# Side-chain preferences of a minibinder against a Streptomyces DUF317 protein

A valine on a strand of the DUF317 domain-containing protein from Streptomyces offers a nonpolar foothold in a site otherwise rich in aspartates. Here an 86-residue helical minibinder is modelled against that site. All structures and binding outcomes below are computed predictions, and none is an experimental measurement.

Target sequence: MALNAAQPGFATTVEALRLRSWKLGAGQPMEVIDQFTDTDFTHIVDDRADVHVSSRDGRFYLGYFPDGRPGGADEDWVTGEGWVIAVTGTADVPGYRMAFGTDTPAEIVAAVVARIMATSRPL

Starting binder: REYFEELAELMGGESPEETDEFLDDMADFLAEVAEFLDDPEERRAMRQEFFLLLHVLIRRGDYDIESPRFQRIMQRFYERYVRRRQ

Folding the sequences together gives this model.
């Protein structure tokens, strides 16, 4: 019977982590936007060329800001937020808001959206 | 390119000649912006964003090249990639 190799040591584990290819790159924003049908959502491009998606019941919002969300009334100031998601709460349960930096991979944002959609089943 | 085929399908009900003319104008605009970008990854990201904008604008019926709003959106997109280096 051949003996099993020893468990990887600390140095081998560190080397494996150093070889990990963490997902980088902003990717394809259509992967996020394509999840929203015109039946249930409205889509708007504003005068800044930013994209806004709202559910027709008014409770879901997603914003896409490739150059960062404006922080005030003018364009001189932007946040680092490239994506914003907000869900309105109920009388008994608060809603939530999240934001992702402009360099966040779109496929990661898309996965978050897909999870939110999976929990929004019709009554 | 397959994105332009998708956009043409969204423009259904339009004259084929008017659809081709619009998409040719958009392709020319896209090529102009791309000439200012040396990095292939930046060009790819720019193109992906532009197709998303057109996709949403066409679905809304907001693609009249002569409208001031459409021109402001295109100018803002242009400035995002051509001027942003300052």
């Amino acid at each position: 019977m051949a003996l099993n190799a020893a468990q990887p040591g600390f140095a081998t584990t560190v080397e494996a982590l150093r070889l990990r290819s963490w997902k980088l790159g902003a990717g394809q924003p259509m992967e996020v936007i394509d999840q929203f049908t015109d039946t249930d959502f409205t889509h708007i491009v504003d005068d800044r060329a930013d994209v806004h998606v709202s559910s027709r019941d008014g409770r879901f919002y997603l914003g896409y800001f490739p150059d960062g969300r404006p922080g005030g009334a003018d364009e001189d100031w932007v946040t680092g937020e490239g994506w914003v998601i907000a869900v309105t709460g109920t009388a008994d349960v608060p809603g939530y808001r999240m934001a992702f930096g402009t360099d966040t991979p779109a496929e990661i944002v898309a996965a978050v959206v897909a999870r939110i959609m999976a929990t929004s089943r019709p009554l | 390119r397959e994105y332009f085929e998708e956009l043409a399908e969204l423009m259904g009900g339009e004259s084929p000649e008017e659809t081709d003319e619009f998409l040719d104008d958009m392709a020319d605009f896209l090529a102009e912006v791309a000439e200012f970008l040396d990095d292939p990854e930046e060009r790819r990201a720019m193109r992906q964003e532009f197709f998303l904008l057109l996709h949403v604008l066409i679905r809304r019926g907001d693609y009249d090249i002569e409208s001031p709003r459409f021109q402001r959106i295109m100018q803002r997109f242009y400035e995002r990639y051509v001027r942003r280096r300052q």

The binder meets the target mainly through helices 3 and 4. Its Leu53, Val56, Leu57 and Ile73 gather around that valine, target Val45, while its Leu52 rests against target Pro29, Met30, Ile33 and Tyr64. Around them, binder arginines pair with target Asp38, Asp47 and Asp50. Each mutant is made from and compared with the incumbent, the best design so far, and its swaps carry forward only if it ranks higher.

## 1. L53F

Binder Leu53, in helix 3, lies against target Val45 and Ala49. With phenylalanine there, the mutant ranks far lower and cannot be placed reliably on the target. The rigid ring is probably too bulky for the space leucine fills.

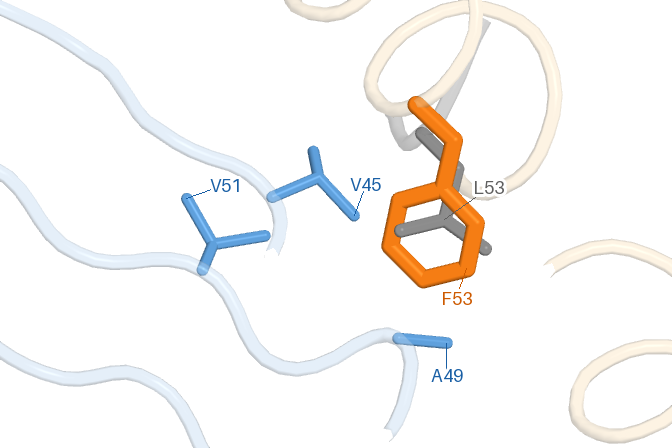
L53F is shown with the old side chain in gray, the new one in orange, and target Val45, Ala49 and Val51 in blue. In every panel, a dashed line is a polar contact in that particular model; the text goes by what most predictions agree on, which may be fewer bonds.

## 2. F77L

Leucine replaces binder Phe77, a helix 4 residue that only grazes target Ala49. The mutant ranks lower. Leu77 has no lasting target contact, although binder Arg76 gains a hydrogen bond to the target Arg48 backbone and binder Arg80 a salt bridge to target Asp67. These gains do not explain the decline; the ring may support the binder's own fold.

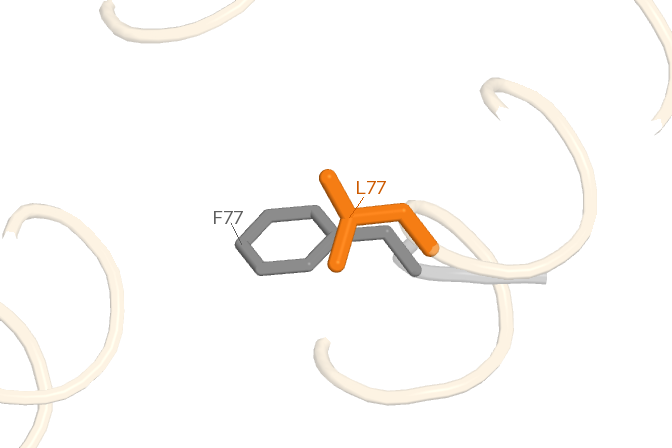
F77L is shown with no target residue near enough to draw.

## 3. R59I

Binder Arg59, in helix 3, forms a salt bridge with target Asp38 and leans on target His43. Swapping it for isoleucine sends the ranking much lower. Ile59 touches Asp38 but cannot pair with its charge, suggesting that this edge suits arginine's long reach and charged tip.

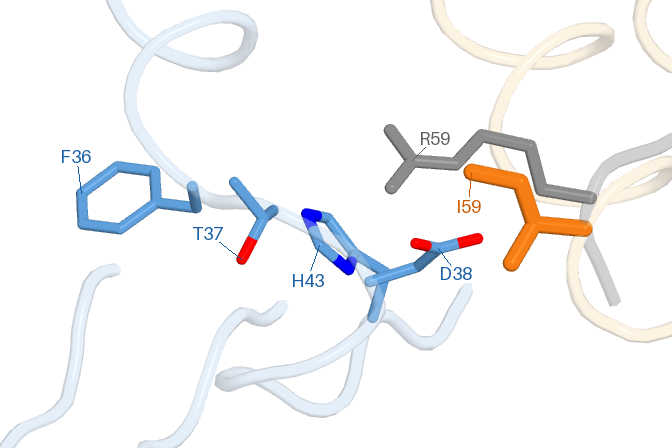
R59I appears beside target Phe36, Thr37, Asp38 and His43.

## 4. R76E

In helix 4, binder Arg76 contacts target Arg48 and Ala49, bringing like charges close together. Glutamate reverses its charge, and the mutant ranks far lower, with no dependable binding geometry. One possibility is that the site's overall acidity outweighs any local attraction to Arg48.

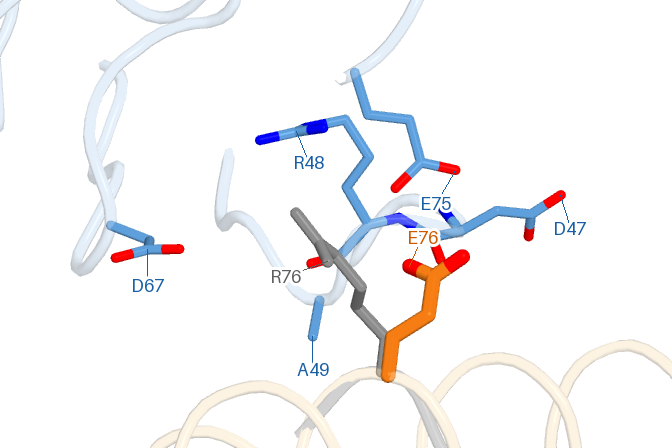
R76E is overlaid on the incumbent's pose near target Asp47, Arg48, Ala49 and Asp67.

## 5. R76F

The same binder arginine, lying against target Arg48 and Ala49, becomes an uncharged phenylalanine. This mutant also ranks far lower, and its placement is uncertain. Since neither an acid nor a ring serves, arginine's flexibility and positive charge seem useful despite the neighboring like charge.

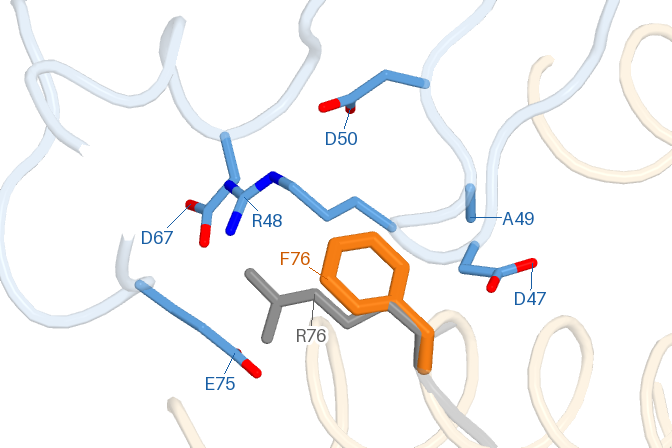
R76F is overlaid on the incumbent's pose near target Asp47, Arg48, Ala49 and Asp50.

## 6. R60K, R72Q and I73P

Binder Arg60, in helix 3, hydrogen-bonds to the target His43 backbone. In helix 4, Arg72 pairs with target Asp47, and Ile73 covers target Val45 and Ala49. Changed together, they give a lower-ranking mutant.

Lys60 merely brushes target His43 and Ile44, Gln72 meets Asp47 without a salt bridge, and Pro73 keeps isoleucine's partners. Binder Arg69 also loses its bonds to target Val45 and Asp47. Lost polar bonds and a helix strained by proline are both plausible causes.

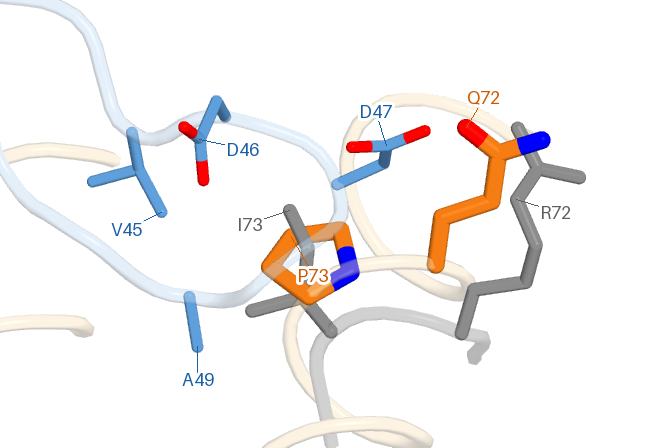
I73P and R72Q appear with target Val45, Asp46, Asp47 and Ala49.

## 7. A45R

Binder Ala45, in helix 3, has no consistent contact with the target. With arginine in its place, the mutant ranks higher and becomes the incumbent. Arg45 lies along target Ala26, hydrogen-bonds to the target Thr102 backbone and forms a salt bridge with target Asp103, while binder Arg80 adds contact with target Ala49. The long side chain appears to extend the interface to loops that alanine cannot reach.

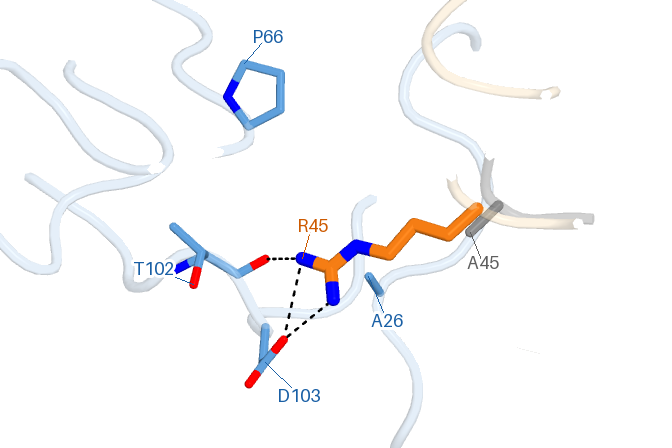
A45R is shown among target Ala26, Pro66, Thr102 and Asp103.

## 8. L53S, L57E and R59N

Binder Leu53 and Leu57 both touch target Val45, and Leu53 also meets target Ala49. Further along helix 3, Arg59 engages target Asp38, His43 and, in this incumbent, the Phe36 backbone. The combined swaps rank far lower and yield no trustworthy complex. Polar replacements probably strip the nonpolar cover from Val45, though their effect cannot be separated from the loss of arginine.

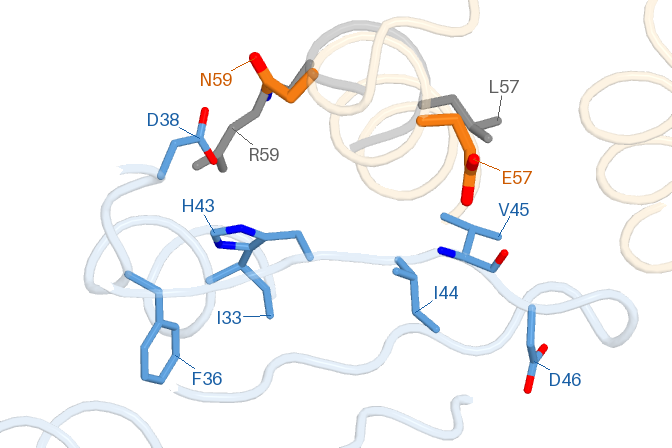
R59N and L57E are overlaid on the incumbent's pose near target Phe36, Asp38, His43 and Val45.

## 9. R80E

Binder Arg80, in helix 4, hydrogen-bonds to the backbone of target Arg48 and Ala49, pairs with target Asp50, and touches target Ala49, Pro66 and Asp67. Glutamate here ranks far lower, leaving the binding mode unresolved. It cannot donate those hydrogen bonds and is likely repelled by the aspartates.

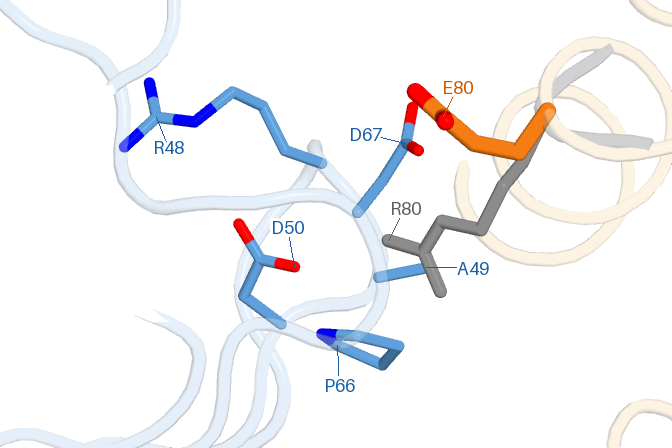
R80E is overlaid on the incumbent's pose near target Arg48, Ala49, Asp50, Pro66 and Asp67.

## 10. H55M

Methionine replaces binder His55, which rests on target Met30 from helix 3. The ranking is about the same, so histidine stays. Met55 preserves that contact and binder Leu52 gains target Val51, but binder Arg59 loses its hold on target Phe36, Asp38 and His43. The changes may offset one another, or the Asp38 salt bridge may be only part of that arginine's value.

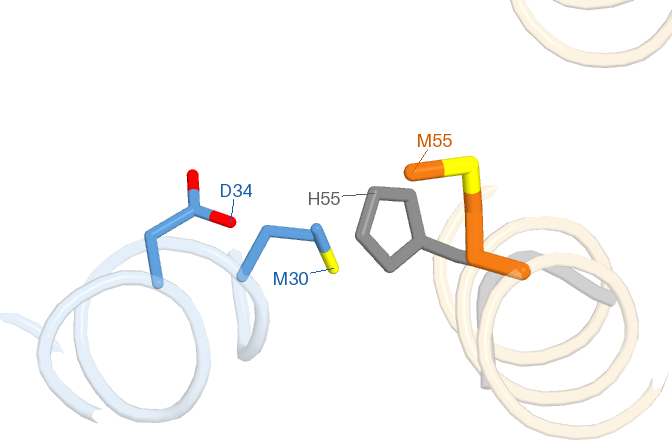
H55M appears beside target Met30 and Asp34.

## 11. L53D, R59H and I73K

These swaps put charges at binder Leu53 and Ile73, both against target Val45 and Ala49, and shorten binder Arg59, the partner of target Asp38. The result ranks far lower, with no credible docked arrangement. Burying charges against a nonpolar patch is probably costly, but no single swap can be blamed.

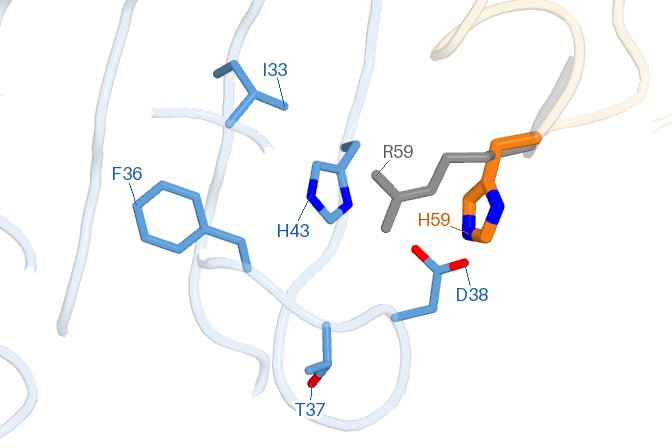
R59H is overlaid on the incumbent's pose near target Phe36, Asp38 and His43.

## 12. T19A

Binder Thr19 sits in helix 2 without a persistent target partner. Alanine leaves the ranking essentially unchanged and is not retained. It makes no regular contact either, consistent with a position outside the interface.

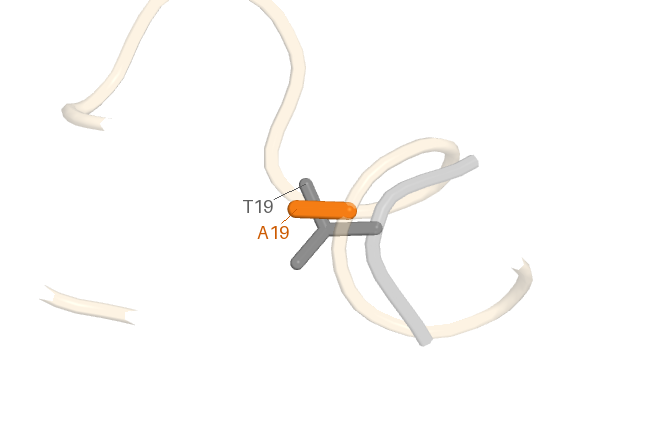
T19A is shown with no target residue within drawing range.

## 13. V56W

Binder Val56, in helix 3, nestles against target His43, Ile44 and Val45. The tryptophan mutant ranks far lower, and no convincing fit emerges. Its large double ring probably cannot be accommodated between the helix and the target strand.

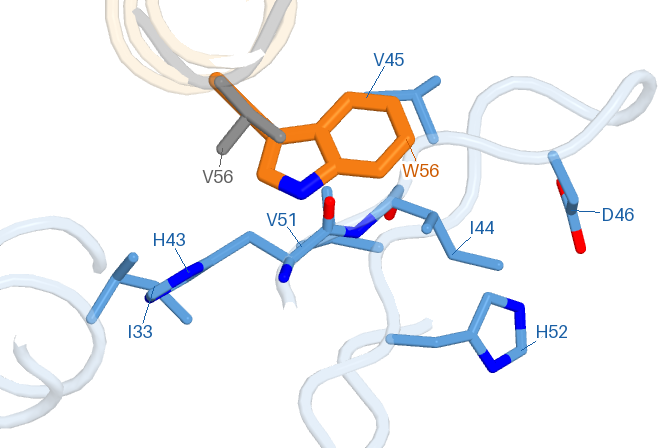
V56W is overlaid on the incumbent's pose near target Ile33, His43, Ile44, Val45 and Val51.

## 14. Q48N

Binder Gln48, in helix 3, lies against target Gln28; asparagine keeps the amide but is one carbon shorter. The mutant ranks higher and takes over as incumbent. Asn48 still touches Gln28 and now hydrogen-bonds to it and to the target Gly27 backbone. Binder Arg45 gains a bond to the target Pro66 backbone, while binder Val56 releases target Ile44. The shorter chain seems to align the amide better with the loop.

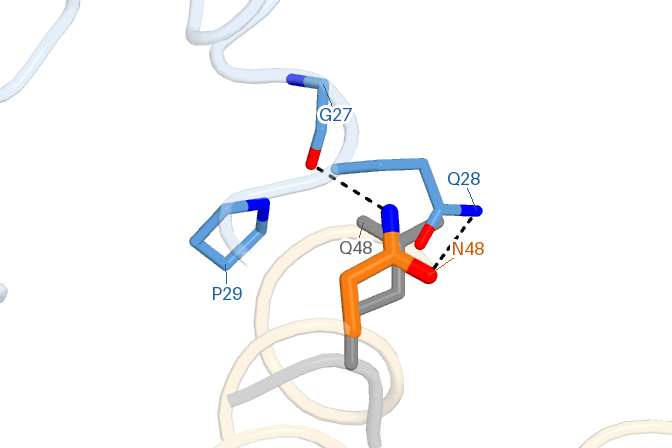
Q48N is shown with target Gly27, Gln28 and Pro29.

## 15. I73V

Valine trims a carbon from binder Ile73, which contacts target Val45 and Ala49. The mutant ranks about level with the incumbent, which remains in place. Val73 reaches the same partners, so the extra carbon appears dispensable.

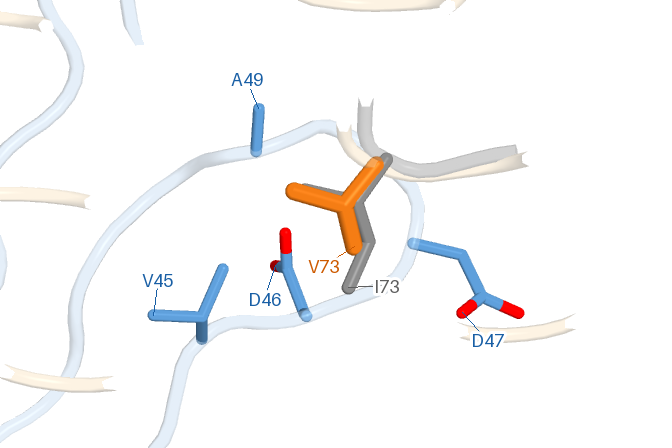
I73V appears beside target Val45, Asp46, Asp47 and Ala49.

## 16. E49L, R59K and R84N

In binder helix 3, Glu49 touches target Pro66 and Arg59 engages target Phe36, Asp38 and His43; in helix 4, Arg84 just skims target Asp67. Replacing all three drives the ranking far lower, and the binder's position becomes uncertain. Keeping a positive charge at position 59 is not enough in this combination, though any of the swaps could be responsible.

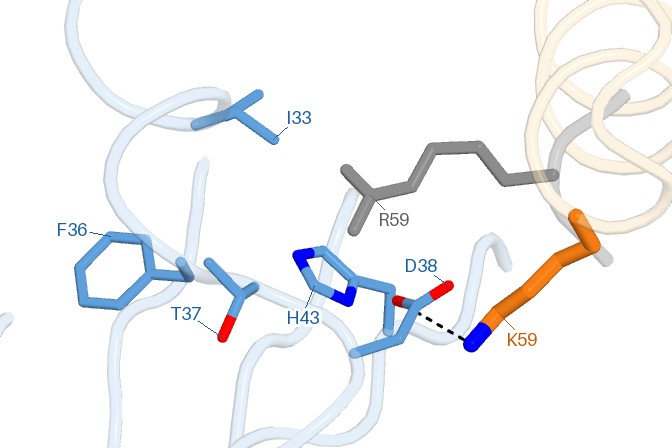
R59K is shown near target Ile33, Phe36, Asp38 and His43.

## 17. Y3R

Binder Tyr3, in helix 1, hydrogen-bonds to target Gln28. Arginine makes little difference to the ranking, and tyrosine is kept. Arg3 has only glancing contact with Gln28, which suggests that this bond contributes little.

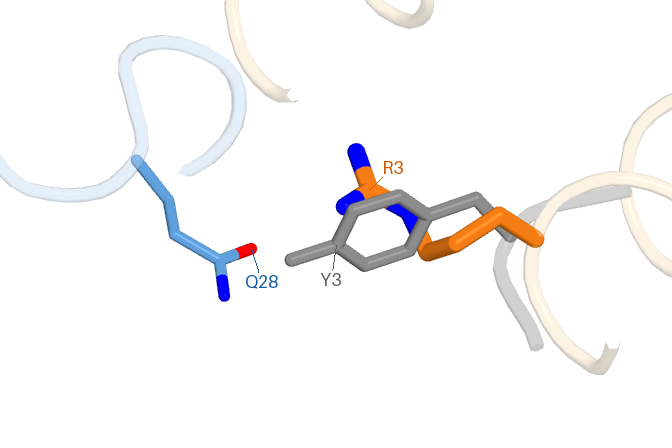
Y3R appears beside target Gln28.

## 18. E2S, H55Y and V56I

Binder Glu2 lies in a loop with no stable target contact, His55 touches target Met30, and Val56 meets target His43 and Val45. Together the swaps rank higher, and all three pass into the incumbent.

Ser2 remains unengaged, Tyr55 keeps the Met30 contact, and Ile56 adds target Val51 to valine's partners. Binder Glu41 also gains a hydrogen bond to the target Ala26 backbone. Fuller nonpolar packing is a plausible reason, but none of these swaps is tested alone.

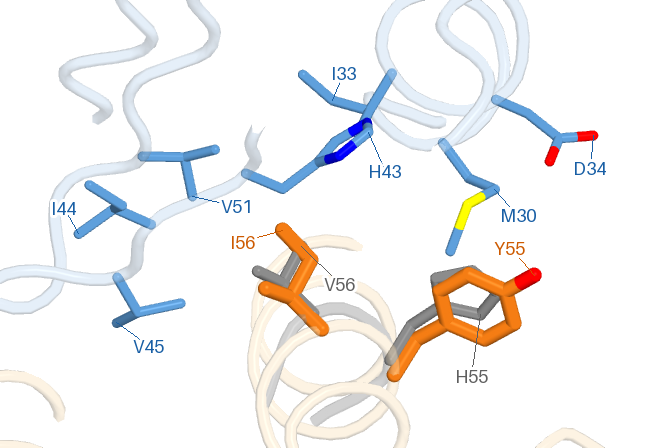
V56I and H55Y are shown with target Met30, Ile33, His43, Val45 and Val51.

## 19. Y3R

In the new incumbent, binder Tyr3 still bonds to target Gln28 and is again swapped for arginine. The ranking holds roughly steady, so the swap is left behind. This time Arg3 keeps the hydrogen bond, while binder Arg84 loses a salt bridge with target Asp67. Position 3 appears to tolerate either residue.

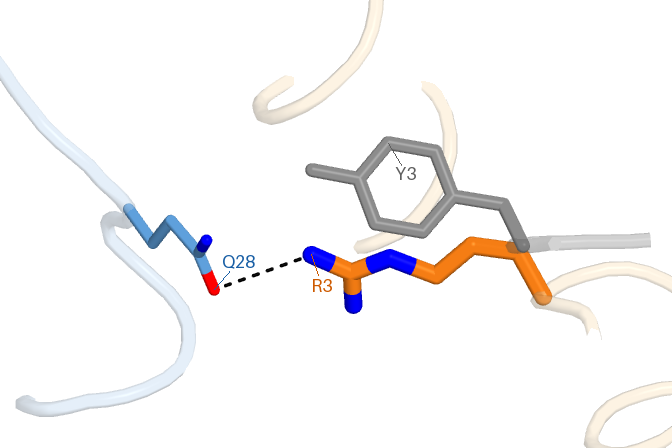
Y3R is shown in this later background with target Gln28.

## The final design and what the target favors

The best design is mutant 18, which carries E2S, A45R, Q48N, H55Y and V56I. It ranks far higher than the starting binder, and its interface is predicted with confidence.

Final binder: RSYFEELAELMGGESPEETDEFLDDMADFLAEVAEFLDDPEERRRMRNEFFLLLYILIRRGDYDIESPRFQRIMQRFYERYVRRRQ

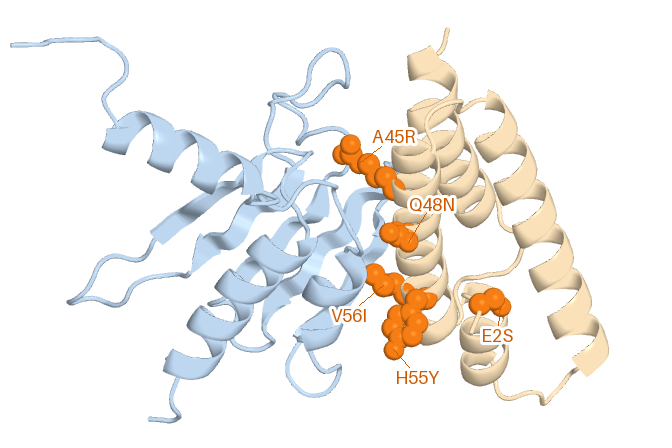
The whole final complex shows the target in pale blue and the binder in pale orange, with side chains that differ from the start as orange spheres.

The predictions favor a core of medium-sized aliphatic side chains, with binder Leu53, Ile56, Leu57 and Ile73 around target Val45. Valine serves about as well at position 73. Beside this core, binder Phe51, Leu52 and Tyr55 cover target Met30, although positions 51 and 52 are never varied.

Around the core, the models favor arginines that reach aspartates and exposed backbone. Binder Arg45 pairs with target Asp103, Arg59 with target Asp38, Arg69 and Arg72 with target Asp47, and Arg80 with target Asp50. Single swaps support arginine at binder positions 45, 59 and 80, and also at 76, despite the like charge nearby. They further favor a short amide at binder position 48, facing target Gly27 and Gln28, and phenylalanine over leucine at binder position 77.

The predictions argue against large aromatic rings at binder positions 53 and 56 and against acids at 76 and 80. Less directly, since the evidence comes from combined swaps, they also discourage polar or charged side chains over target Val45 and a proline within binder helix 4.